Designing a minibinder against a major exported protein

The target is the major exported protein from Pseudomonadota.

Target sequence: MAIYMNFNKLATKGNVTAQGYEDWIEVDSFNFGVGRGITMEAGATSNREASRPSLSEVTFTKRIDAASGGLFKASVTGDEGVPVEIHVVQTGANSVEKYAVYKLENVLISSYSIGASAGGAPQESISLSFAKIEADLNHADKSNKNPKNMRVGYDLTTATPL

Starting binder: SDAEARRQRTLAQLRANIAHNQRIVAQFRREVRESRGDSKMRARAKVALALYQDVLRINQLQYRELS

The predicted pose of the binder on its target:
């Protein structure tokens, strides 16, 4: 299994050489953050219930590669949202099978950090804010070699499904 | 080795992500149950649930392959 990222239509290039993913960024792990809001709709005690969880940012880790400089530059100079794709793939002898495709719209890099650790190469940890996410979720198991695609989408600006 | 250190750091991050996502999935499952009378809130919670369930599945697959 591998995780590849296309940042801004390959404007920022990484080191991936896999067929169909040339110059993509290799991602070691990623996760969605979760946020909570406390409503300040003001004075109404009925609205002081515990805040509901909401989808927040993507956080991912990567090793230093050709993309590091460009991603750092984007984190300090970028003020216009960009498209980002994250593909989760099974790399096999004869084919590349997609487990999932995540498409993020209007992405800004909200944090960029690099961690030095004893006994290892530095790891970068990067957070992405986004306005919309679409996901094409494929679930293969032993009995279903080509499962039906499941598409979901979410608009963070309106907190509604797409 | 550098490779082994990176592998161990990735496994630690995956364990943290799995634990985090298991809690979030439980929270969104509860929100789906509790929003039965609000179709908009229920639909929103179902999409979020699907996204976190899929990332949890991916984290678990990665963990098994690396461990």

Every structure and binding outcome here is computed, and none is measured.

The first design makes the substitution N17E in the binder's first helix, where N17 rests against target N31. This binder should bind far less avidly than its parent, the starting sequence. E17 leaves N31 and only grazes target S29, suggesting that a charged carboxylate is a poor replacement for the neutral amide beside this strand. N17 stays.

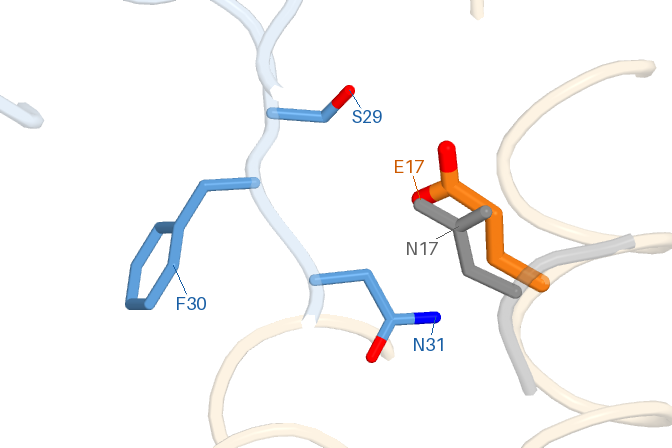
N17E near target S29, F30 and N31, with the old side chain gray, the new one orange and target residues blue. In every panel, a dashed line is a polar contact in that particular model; the discussion ignores those that don't recur across predictions.

A50R changes a second-helix alanine that only brushes target L137, M150 and V152. The variant complex is predicted to hold together more tightly than the parent's. R50 lies against V152, so its long side chain may cover surface that alanine hardly reaches. This design becomes the parent.

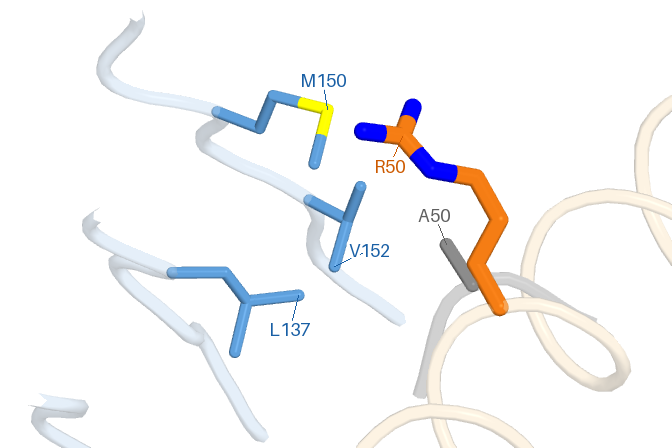
A50R beside target L137, M150 and V152.

The next design pairs N21V with D54Q. Binder N21 hydrogen-bonds to target N31, and binder D54 touches target L137. Relative to the parent, the pair makes the modelled interaction much weaker and is dropped. Q54 still touches L137, but valine's side chain cannot hydrogen-bond to N31. That loss is a plausible cause, although neither substitution is tested alone.

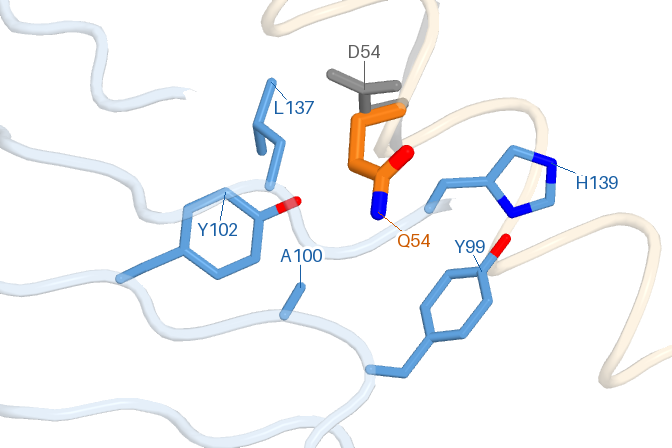
D54Q among target Y99, Y102, L137 and H139.

E65A shortens a glutamate near the binder's C terminus that contacts target M1 and hydrogen-bonds to its backbone. In simulations, the variant binds about as favorably as the parent. A65 has no lasting contact with the target, so these peripheral interactions seem to contribute little. The parent keeps E65.

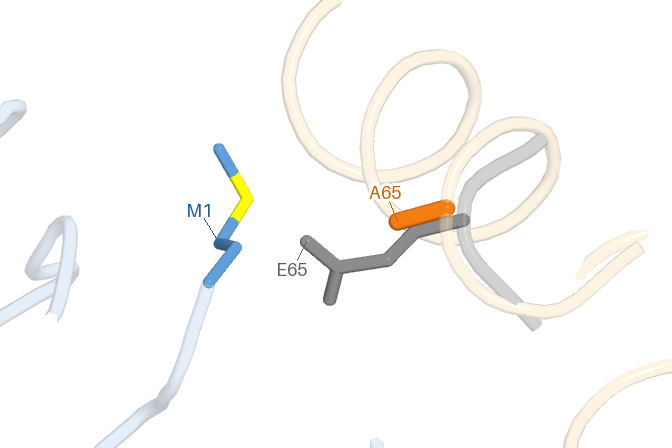
E65A next to target M1.

R9L and V47A alter one residue in each helix. Binder R9 touches target Q123 and hydrogen-bonds to the backbone of target A121, while binder V47 sits against target Y154 and P161. If both are introduced, binding is expected to stay about the same. L9 rests on target S117 and Q123, and A47 only skims its neighbors. The changes may each be minor or may cancel, and neither is kept.

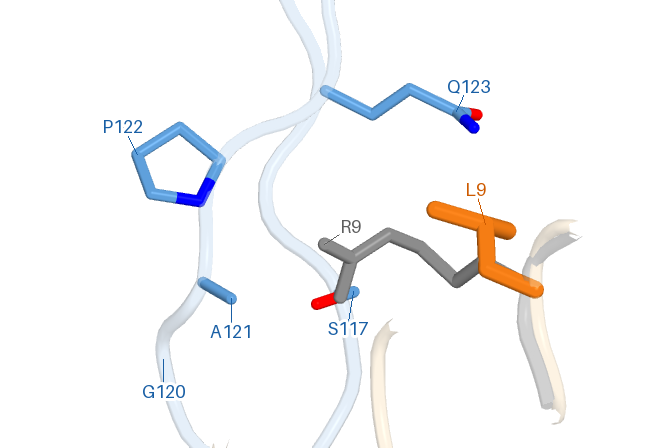
R9L with target S117, A121 and Q123.

A5N replaces a first-helix alanine in faint contact with target loop residues G119 and G120. This binder should bind about as avidly as the parent. N5 hydrogen-bonds to the G119 backbone and touches G120, but a bond at the rim may merely replace one to water. The parent is unchanged.

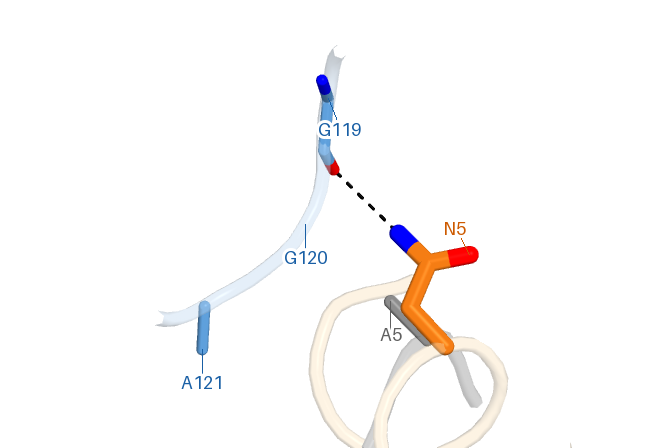
A5N by target G119, G120 and A121.

E31V removes a first-helix glutamate that forms a salt bridge with target R52. The resulting complex is predicted to be less tight than the parent's. V31 makes no persistent target contact, and the lost charge pairing probably explains the decline. E31 is retained.

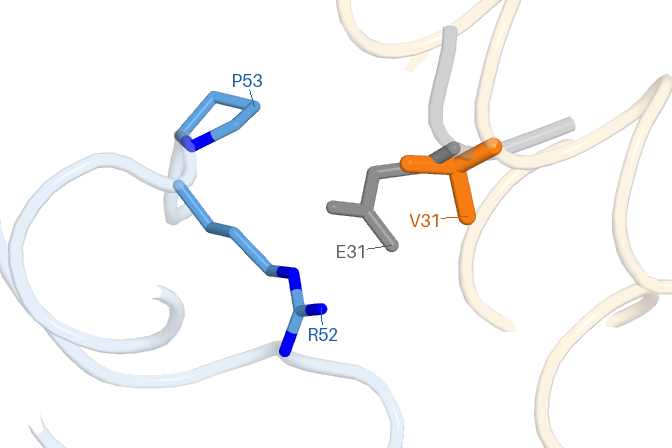
E31V near target R52 and P53.

Another design combines Q13M with E31Q. Binder Q13 touches target T61, and E31 pairs with target R52. Together, the substitutions make the computed interaction far weaker than the parent's, and both are discarded. M13 contacts target S29 and T61, while Q31 loses the salt bridge. This again suggests that position 31 benefits from a negative charge, though methionine may share the blame.

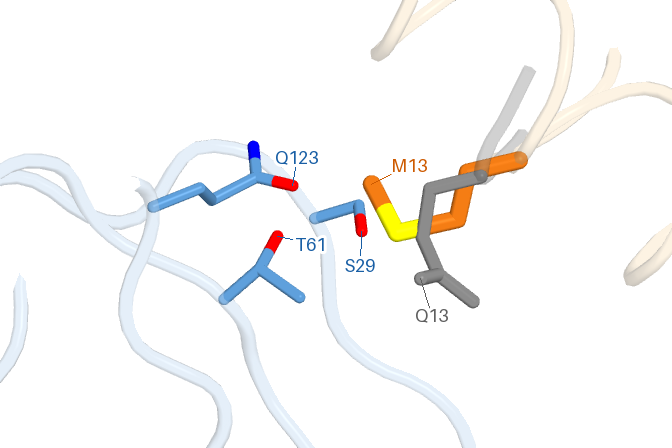
Q13M with target S29, T61 and Q123.

N59W puts tryptophan where a second-helix asparagine hydrogen-bonds to the backbone of target F30. In simulations, this variant binds far less favorably than the parent. W59 leans on target N31 without that bond, and binder R6 and R9 lose their contacts with target R63 and A121, respectively. The bulky ring probably disturbs the fit along the strand. N59 stays.

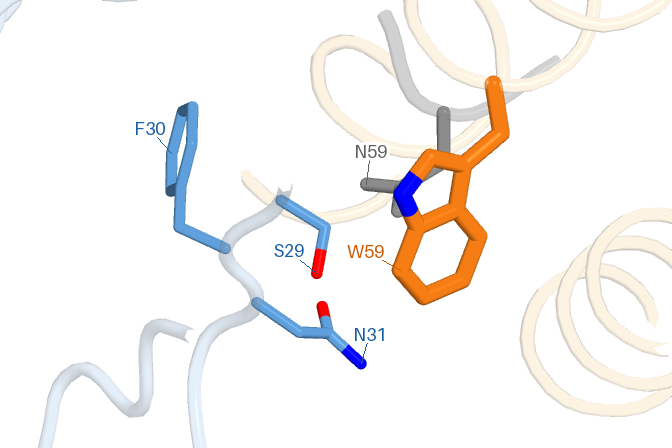
N59W alongside target S29, F30 and N31.

A48L and R57F both fall in the second helix. Binder A48 has no stable target contact, whereas binder R57 touches and hydrogen-bonds to target Y99. If both are introduced, binding is predicted to improve. L48 reaches target Y154, F57 rests on target H139, and binder R44 gains hydrogen bonds to Y154 and the backbone of target P53. Added hydrophobic contact and a better-seated R44 may both help, but neither substitution can be credited separately. This design becomes the parent.

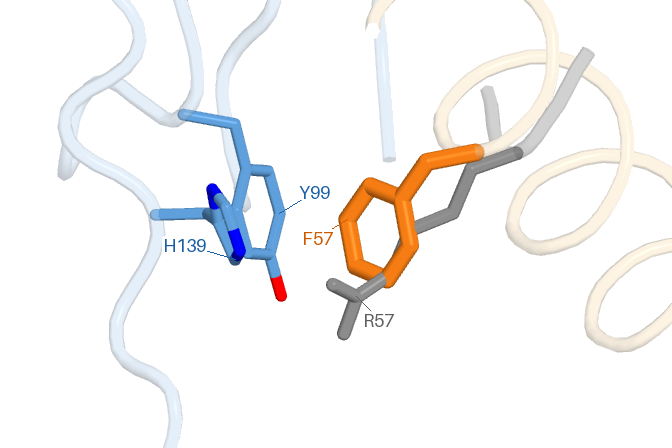
R57F beside target Y99 and H139.

R50A restores the original alanine. In the current parent, R50 touches target N149 and V152 and hydrogen-bonds to the N149 backbone. The reverted binder should bind about as avidly as the parent. A50 makes only glancing contacts, while binder D54 gains a hydrogen bond to target Y102. Such adjustments may compensate, or arginine may matter less once L48 and F57 are present. R50 is carried forward.

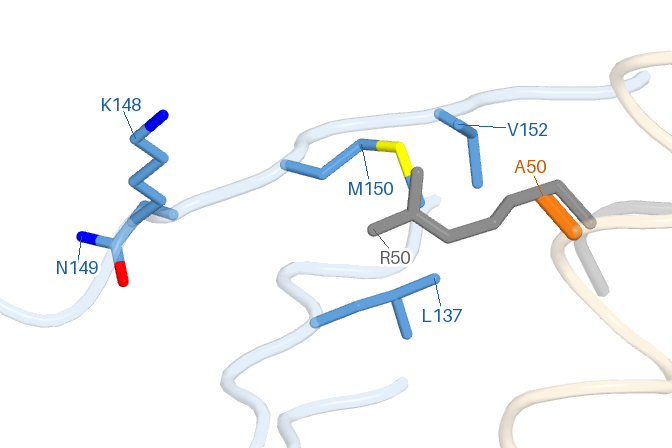
R50A among target L137, N149, M150 and V152.

Y52S comes together with Q62W. Binder Y52 lies against target F32 and L55 and hydrogen-bonds to the backbone of target G33. Binder Q62 touches target M1 and bonds to the backbone of target D28. The variant complex is modelled as less tight than the parent's. W62 preserves those interactions and adds target I3, whereas S52 scarcely reaches L55. Losing the tyrosine is the likelier cause, though it is not isolated. Neither substitution is kept.

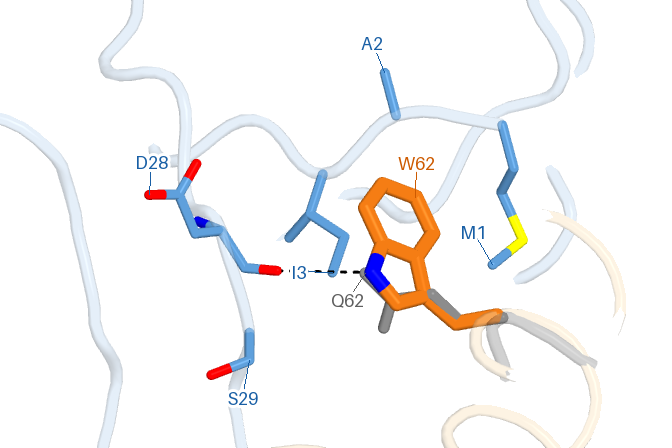
Q62W near target M1, I3 and D28.

L51R and D54E change the middle of the second helix, where L51 contacts target F32 and V152, and D54 contacts target L137. Relative to the parent, they make the predicted interaction far weaker. The binder shifts, and neither new residue holds a contact with the target. A charged arginine probably cannot settle into the leucine's nonpolar site, although E54 may contribute. The parent stands.

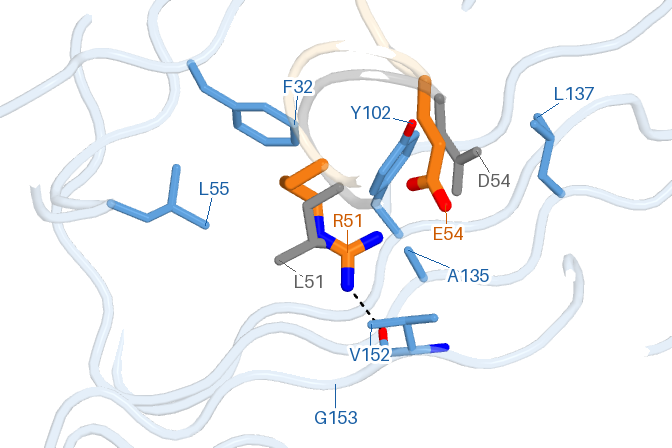
L51R and D54E with target F32, L55, L137 and V152.

R50K and L51E alter neighbors: R50 meets target N149 and V152, and L51 meets target F32 and V152. In simulations, the variant binds far less favorably than the parent, and it is set aside. The binder cannot be placed reliably, so its new contacts are unknown. Because lysine preserves the charge at position 50, suspicion falls mainly on glutamate facing a hydrophobic patch.

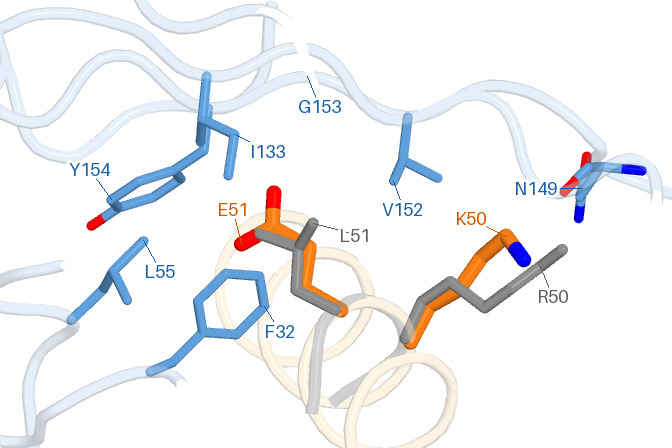
R50K and L51E overlaid on the parent's pose, near target F32, N149 and V152.

L51E is also combined with Q62E, changing the leucine on target F32 and V152 and the glutamine on target M1 and D28. If this pair is introduced, binding is expected to weaken greatly. Again no trustworthy placement emerges, and the parent is retained. Every design with a charge at position 51 fares badly, which suggests a cost of burying charge there, although each carries a second substitution.

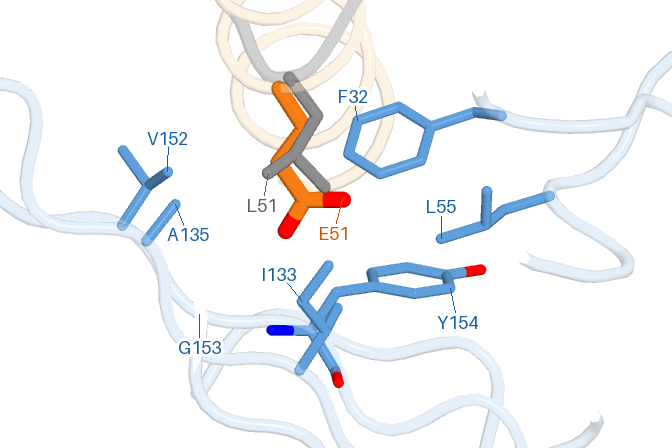
L51E overlaid on the parent's pose, among target F32, L55, I133 and V152.

E31D shortens the first-helix glutamate by one carbon while preserving its charge. In the current parent, E31 rests against target P53. The binder with this substitution is predicted to bind about as avidly as the parent. D31 touches target R52 and forms a salt bridge with it, and binder R44 trades its hydrogen bond to the P53 backbone for one to target S54. Either acidic side chain seems to suit this spot beside the arginine, although regaining the salt bridge brings no clear advantage. The parent keeps E31.

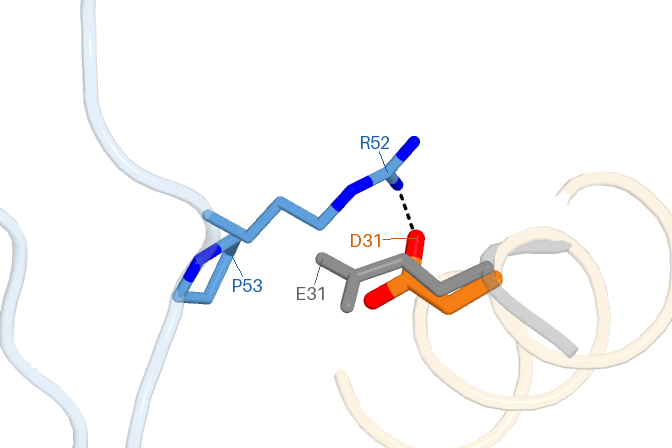
E31D beside target R52 and P53.

The best design overall carries A48L, A50R and R57F, and is predicted to bind far better than the starting binder, with a confidently modelled interface.

Final binder: SDAEARRQRTLAQLRANIAHNQRIVAQFRREVRESRGDSKMRARAKVLLRLYQDVLFINQLQYRELS

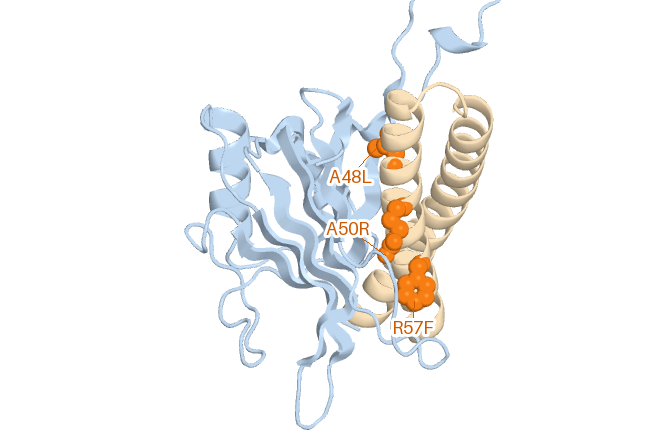
The final complex, with the target pale blue, the binder pale orange, and the side chains from A48L, A50R and R57F as orange spheres.

The predictions favor a binder whose second helix lays hydrophobic side chains across the target's strands: leucine at 51 against target F32 and V152, tyrosine at 52 against target F32 and L55, and the untested V55 and I58 over target F30. Leucine at 48 and phenylalanine at 57 are favored as a pair, meeting target Y154 and H139. Arginine at 50 helps before that pair arrives but appears optional afterward.

Around this core, the models favor small neutral amides, with binder N17 and probably N21 facing target N31, and binder N59 bonding to the backbone of target F30. Binder position 31 is best kept acidic near target R52, while positions 5 and 65, and 9 and 47 together, tolerate the substitutions tried. The changes to avoid are a charge at 51, glutamate at 17, a bulky ring at 59, a neutral residue at 31 and, probably, a small side chain at 52.